Scientist: The target is a RelE/ParE family toxin from an Acetobacterium type II toxin-antitoxin system: MNIQYYDNKIKKICNDHSKAVKELGSQVGQRLHEVLDFINSAETLHDVSQVPAYRLHPLTGDRKGTFAIDLKKMSGFRLILIPVDDEGIEFKSNDLNVIYRTASTIILLEVTKHYD

The starting binder is a 124-residue nanobody: QVQLQESGGGLVQAGESLRLSCAASGGTISNYRMGWFRQAPGKEREFVASIGRDGSNTYAMDFVKGRFTISRDNSKNTLYLQMNSLKPEDTAVYYCAAQRTDIGGDSEDLYKYWGQGTQVTVSS

Where do they meet?

Colleague: The binder's CDR3 loop lies against target residues Q4 to N8, the loop from V84 to E90, and strand residue I107. Numbering runs sequentially along each chain, without an antibody scheme. All structures and binding effects here are computed, and none has been tested experimentally.

Scientist: Take R100N/T101L. Binder R100 forms a salt bridge with target E87 and touches I89, while binder T101 hydrogen-bonds to target G88 and touches E90 and I107. Is the variant predicted to bind less or more avidly than the start?

Colleague: More avidly, so it becomes the running best. N100 bonds to target E87's backbone and still touches I89, L101 rests against target V84, I89 and E90, and binder D109 gains contact with target Q4. Nonpolar packing may repay the lost polar bonds, but neither mutation can be credited alone.

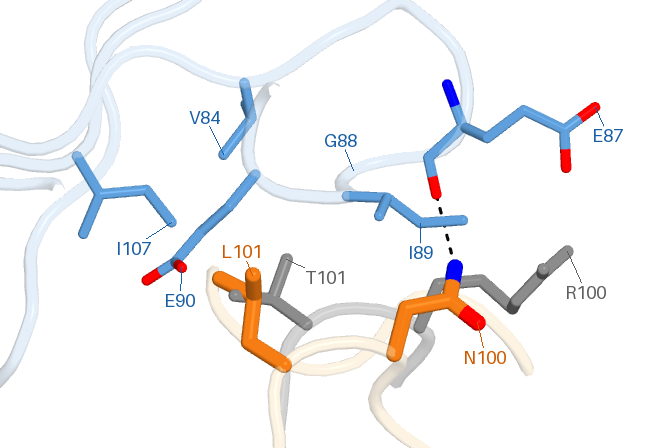
R100N/T101L, with old side chains gray, new ones orange, and target V84, E87, G88, I89, E90 and I107 blue. Only one of the repeated predictions is pictured each time, with dashes for its possible hydrogen bonds; the text follows the consensus of the predictions, so the two can differ.

Scientist: Binder I103 leans on target Y6. Does I103A compromise predicted binding relative to the running best?

Colleague: Yes, severely. Alanine hardly reaches Y6, and binder L101 loses target V84 and I89. Isoleucine's bulk probably both covers the aromatic ring and steadies the surrounding loop.

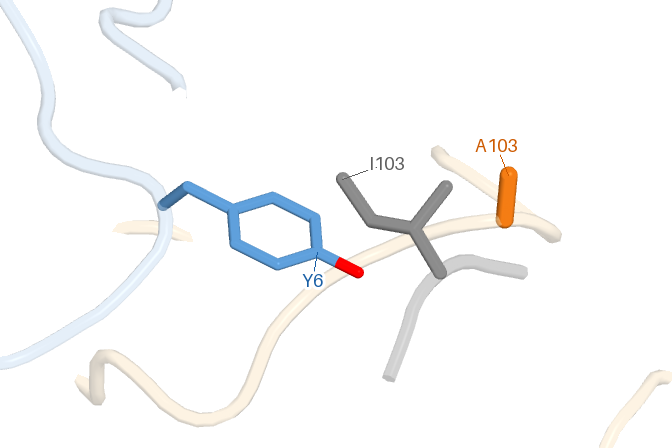
I103A beside target Y6.

Scientist: I103D replaces that same contact with target Y6. Which better describes it in the model: stronger than the running best, or weaker?

Colleague: Much weaker, with no reliable placement on the target. A short, charged side chain is presumably a poor substitute for a nonpolar one against the ring.

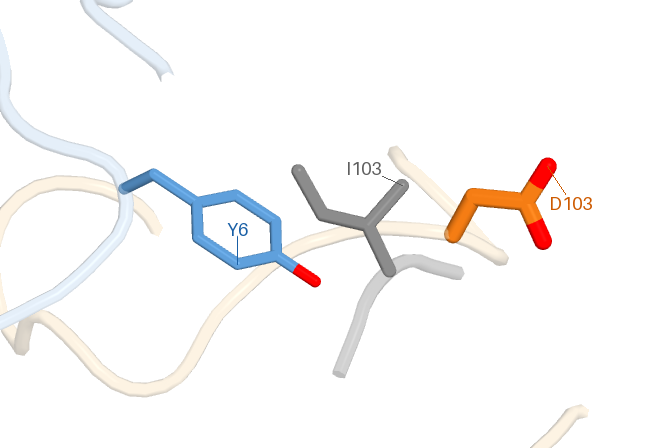
I103D beside target Y6.

Scientist: I'm deciding whether to order D106Y. Binder D106 bonds to the backbones of target Y6 and N8 and touches D7. Is predicted binding better or worse than the running best?

Colleague: Worse. The binder shifts, with Y106 meeting target G65 and E90. Binder I103 trades target Y6 for I107, and the contacts of N100 with target E87 and L101 with target I89 disappear. The large ring may not fit the original position.

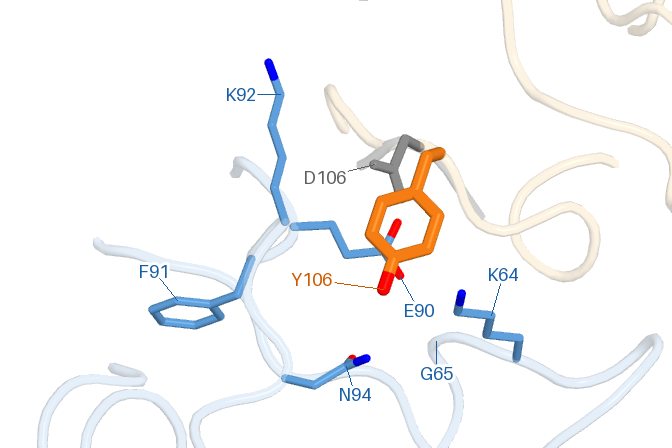
D106Y near target G65 and E90, with the old binder laid onto the new pose.

Scientist: Binder Y113 only grazes target E87. Is Y113R expected to bind less or more avidly than the running best?

Colleague: More avidly, and it carries forward. R113 forms a salt bridge with E87, and binder K112 gains a hydrogen bond to target Q4, although L101 loses target I89. Pairing opposite charges is the likely benefit.

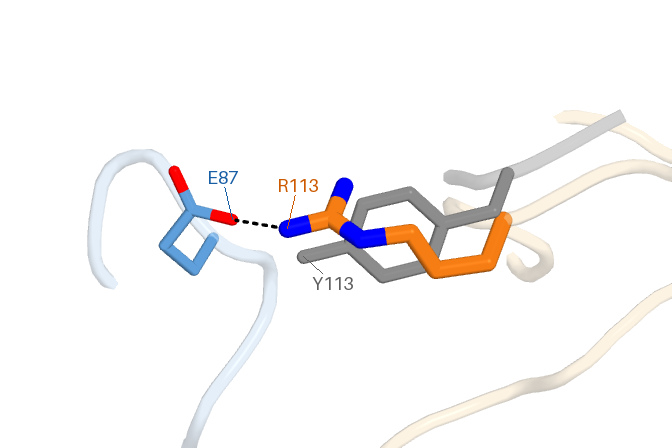
Y113R beside target E87.

Scientist: Binder S107 bonds to the backbones of target Y5 and Y6 and touches D7. Does S107N compromise modelled binding relative to the running best?

Colleague: Yes, greatly. N107 keeps both bonds, but binder D109 loses target Q4 and Y5, and K112 loses its Q4 bond. The longer side chain may push its neighbours off the target strand.

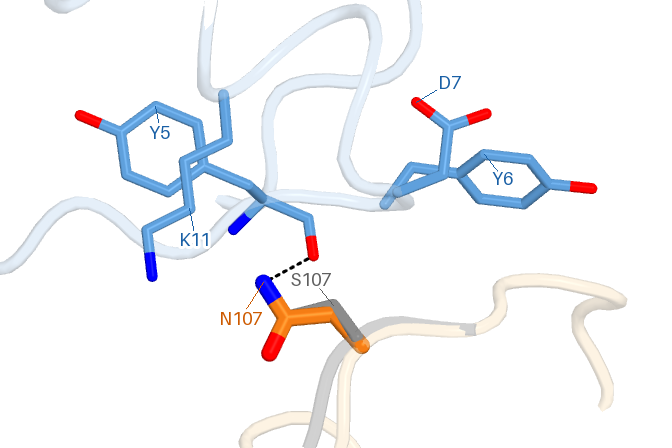
S107N among target Y5, Y6, D7 and K11.

Scientist: S107P/R113D changes that serine along with the arginine paired to target E87. Is it a stronger or weaker predicted binder than the running best?

Colleague: Far weaker, and no dependable complex emerges. Proline lacks a backbone hydrogen-bond donor, and aspartate could repel E87. Either or both could be responsible.

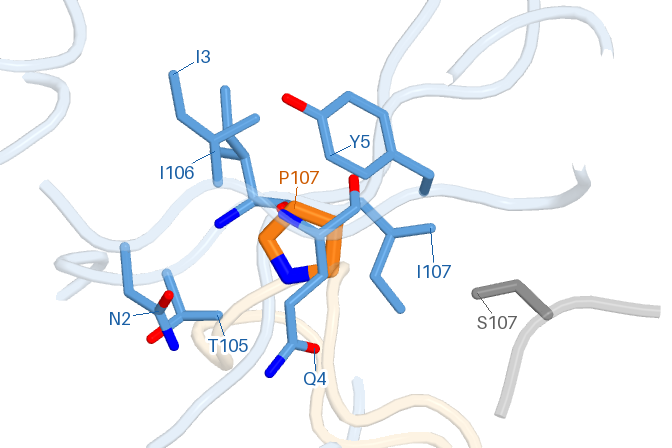
S107P near target Q4, Y5 and I107, with the variant laid onto the earlier design's pose.

Scientist: Suppose I order L101H/G104I. Binder L101 touches target V84 and E90, while G104 just brushes target Y6. Should I expect better or worse binding than the running best?

Colleague: Expect much worse. The binder's position is uncertain, so contacts can't explain it. Histidine may be too polar beside V84, or isoleucine may distort the loop.

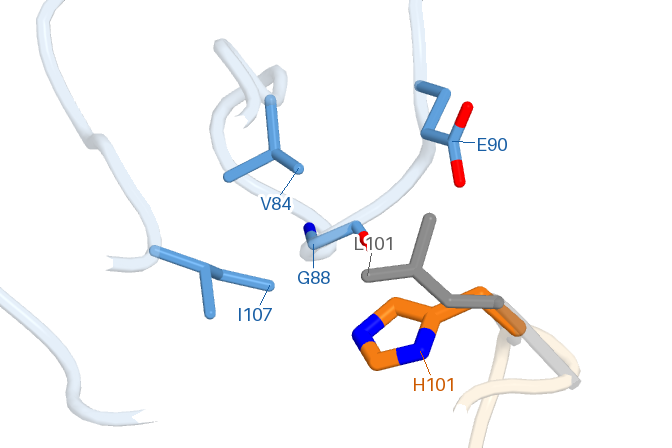
L101H among target V84, G88, E90 and I107.

Scientist: N100Q/S107Y alters the binder residues bonded to the backbones of target E87 and Y5. Is it predicted to bind less or more avidly than the running best?

Colleague: Far less avidly, without a trustworthy pose. Both side chains grow and might crowd these close approaches to the backbone, but their effects can't be separated.

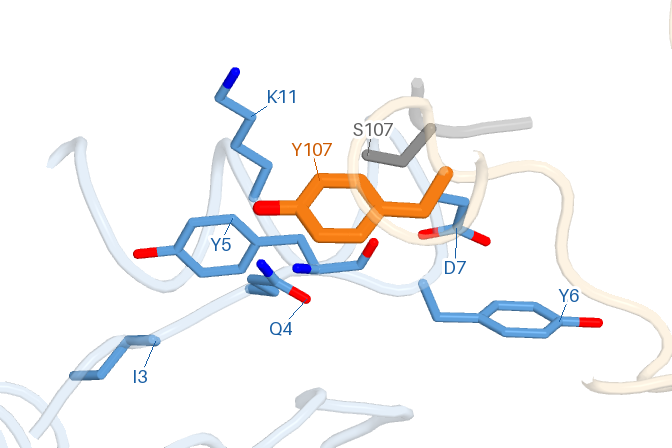
S107Y near target Y5, Y6 and D7, with the variant laid onto the earlier design's pose.

Scientist: Binder K112 hydrogen-bonds to target Q4 and touches E87. Does K112R compromise predicted binding?

Colleague: No, it roughly matches the running best, which keeps lysine. Arginine retains both contacts and also reaches target G88. Either long, positive side chain seems to serve.

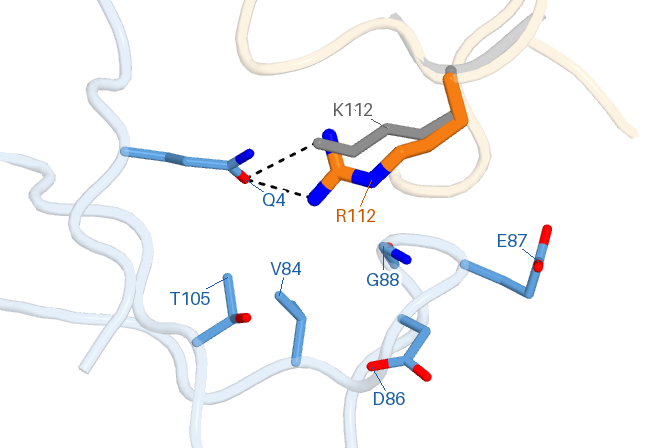
K112R near target Q4, E87 and G88.

Scientist: Binder G105 hydrogen-bonds through its backbone to target Y6. Is G105S modelled as a stronger or weaker binder than the running best?

Colleague: Much weaker, with no convincing placement. Glycine permits backbone angles that other residues resist, and the loop may need them here.

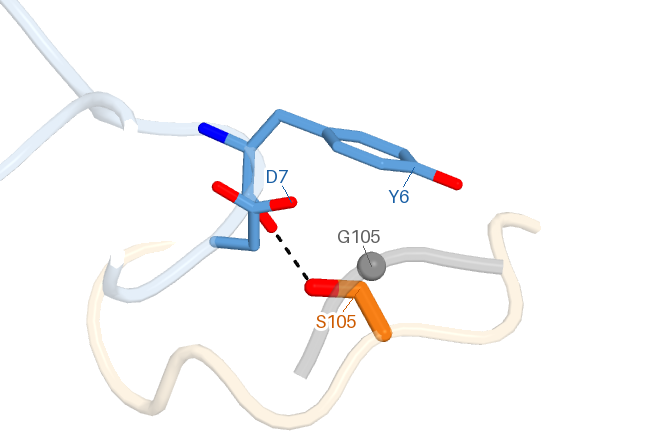
G105S beside target Y6 and D7.

Scientist: What about ordering G105W, replacing the same glycine beside target Y6? Is predicted binding better or worse than the running best?

Colleague: Far worse, again without a settled pose. Since small and large replacements both suffer, the trouble probably lies in having a side chain at all.

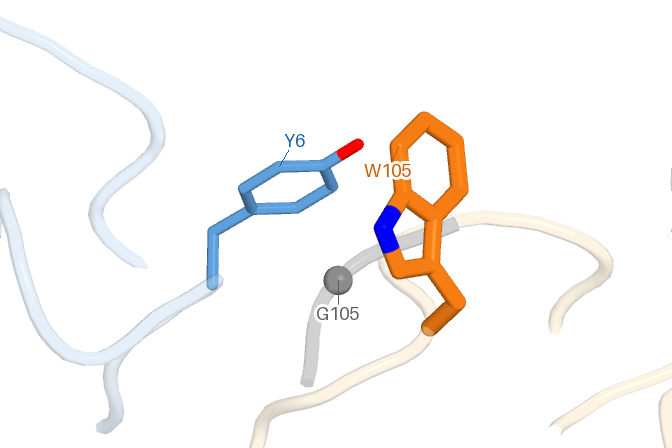
G105W beside target Y6, with the variant laid onto the earlier design's pose.

Scientist: S107T returns to the binder serine lying along target Y5, Y6 and D7. Does the model have it binding less or more avidly than the running best?

Colleague: More avidly, so it is kept. T107 retains the bond to Y5's backbone and nestles against Y5 and D7, while binder D106 gains a bond to target N8. Binder positions 105 and 107 lose their backbone bonds to Y6. Threonine plausibly adds packing while preserving the hydroxyl, without asparagine's extra reach.

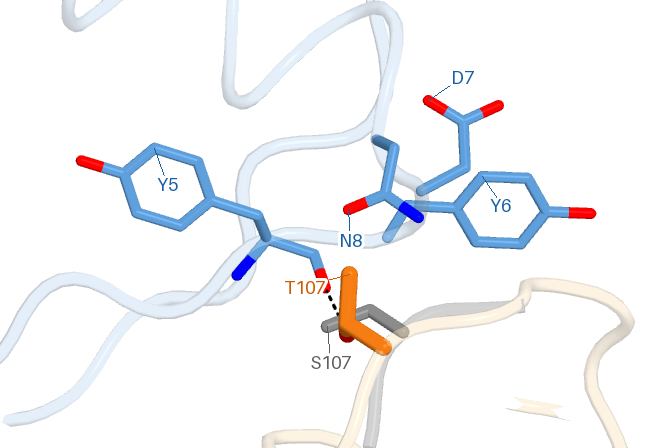
S107T among target Y5, Y6, D7 and N8.

Scientist: In this design, binder K112 still meets target Q4 and E87. Does K112R now compromise predicted binding?

Colleague: No, it is about level with the running best, and lysine stays. Arginine adds a bond to target D86's backbone, but an extra contact need not bring a net gain.

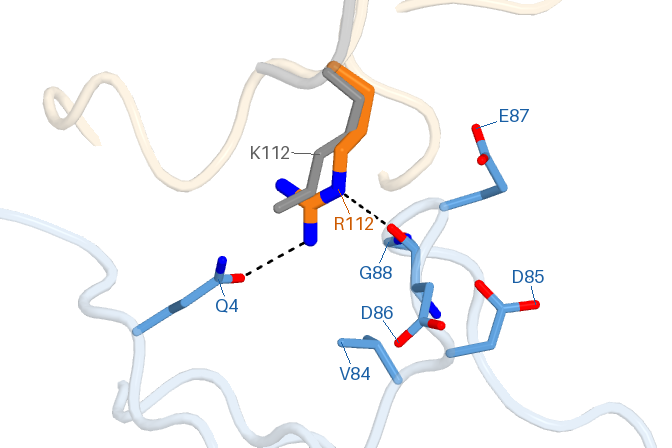
K112R near target Q4, D86 and E87.

Scientist: Binder L110 sits against target Y6 and I107, and R113 pairs with target E87. Is L110W/R113L predicted to be stronger or weaker than the running best?

Colleague: Far weaker, and its placement is unresolved. Tryptophan may overfill the nonpolar patch, and leucine cannot form the salt bridge. This design doesn't show which matters more.

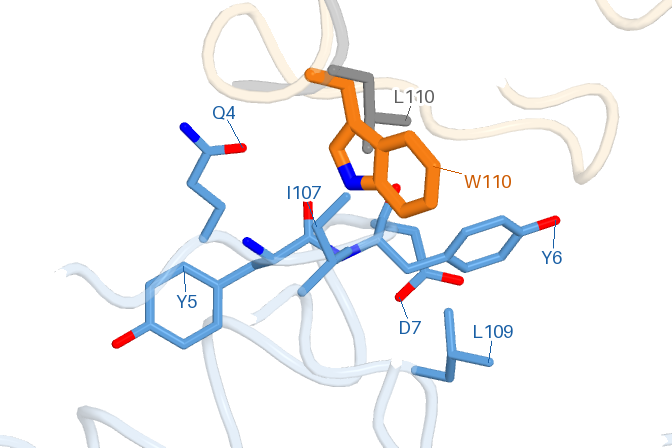
L110W near target Y6, I107 and L109.

Scientist: I'm considering L101R, at the binder leucine touching target V84 and E90. Is computed binding better or worse than the running best?

Colleague: Much worse, despite a new salt bridge with E90. Arginine reaches target I82 and G88 but leaves V84, and binder K112 loses its bond to target Q4. The charge pair apparently cannot replace leucine's nonpolar fit.

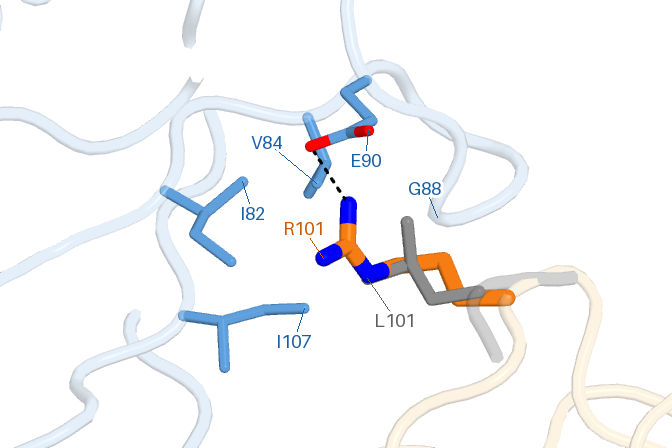
L101R among target I82, V84, G88, E90 and I107.

Scientist: Binder N100 bonds to target E87's backbone and touches I89. Is N100K expected to bind less or more avidly than the running best?

Colleague: Less avidly. Lysine keeps I89 but loses the hydrogen bond. A short, well-placed amide seems more useful here than positive charge, even beside an acidic loop.

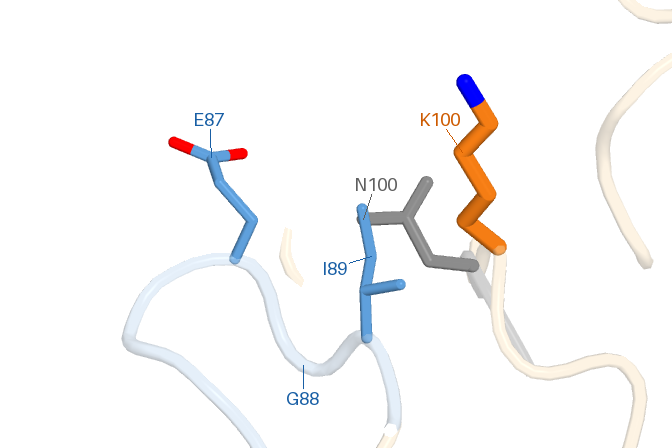
N100K beside target E87, G88 and I89.

Scientist: Binder D106 engages target Y6, D7 and N8. Does D106T compromise predicted binding relative to the running best?

Colleague: No, it is about equal, and aspartate stays. Threonine keeps only the backbone bond to Y6, while binder D109 and K112 lose their bonds to target Y5 and Q4. The contacts don't explain this tolerance.

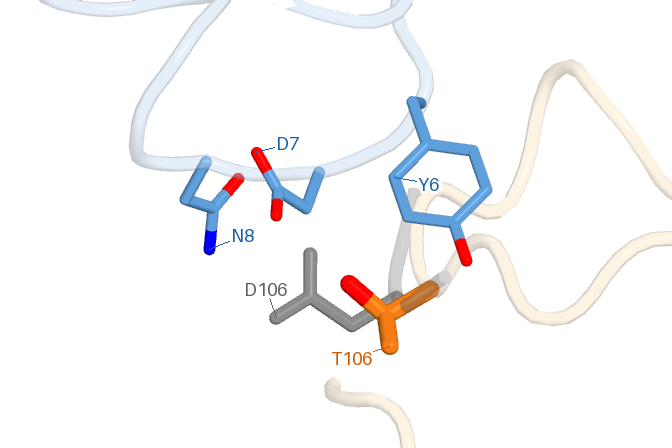
D106T beside target Y6, D7 and N8.

Scientist: Binder G104 makes only glancing contact with target Y6. Is G104P a stronger or weaker predicted binder than the running best?

Colleague: Stronger, and it is kept. Proline lies against Y6, probably adding nonpolar contact while holding the loop in a suitable shape.

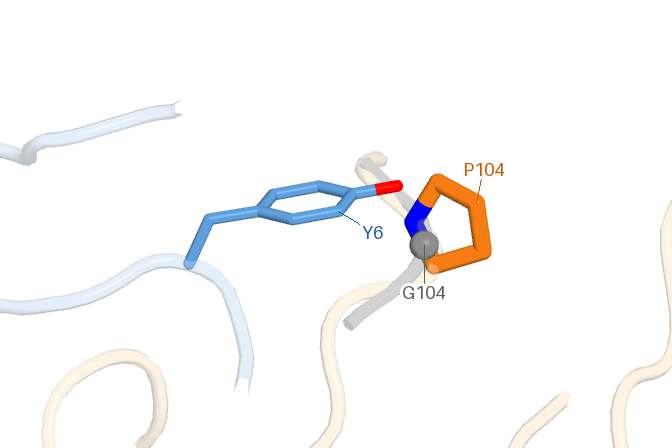
G104P beside target Y6.

Scientist: Which design is best overall?

Colleague: R100N/T101L/G104P/S107T/Y113R, which has a confidently modelled interface and is predicted to bind far better than the start: QVQLQESGGGLVQAGESLRLSCAASGGTISNYRMGWFRQAPGKEREFVASIGRDGSNTYAMDFVKGRFTISRDNSKNTLYLQMNSLKPEDTAVYYCAAQNLDIPGDTEDLYKRWGQGTQVTVSS

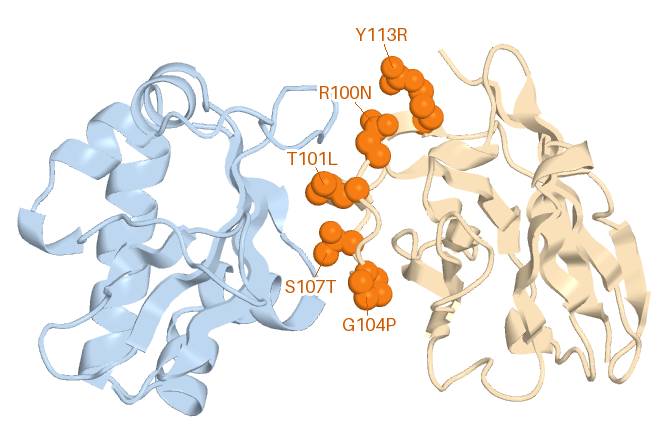
The final complex, with the target pale blue, the binder pale orange, and side chains that differ from the start as orange spheres.

Scientist: What does this target want from a binder?

Colleague: The predictions favor nonpolar cover for target Y6 from binder I103, P104 and L110, with glycine retained at 105. Along target Y5 to N8, they favor backbone hydrogen bonds and compact residues: threonine at binder 107, and aspartate or threonine at 106. At the target's acidic loop, they favor asparagine at binder 100, leucine at 101 against target V84, arginine at 113 for target E87, and lysine or arginine at 112, reaching target Q4.

They argue against shrinking or charging binder 103, replacing glycine 105, putting tyrosine at 106 or asparagine at 107, and placing positive charge at 100 or 101.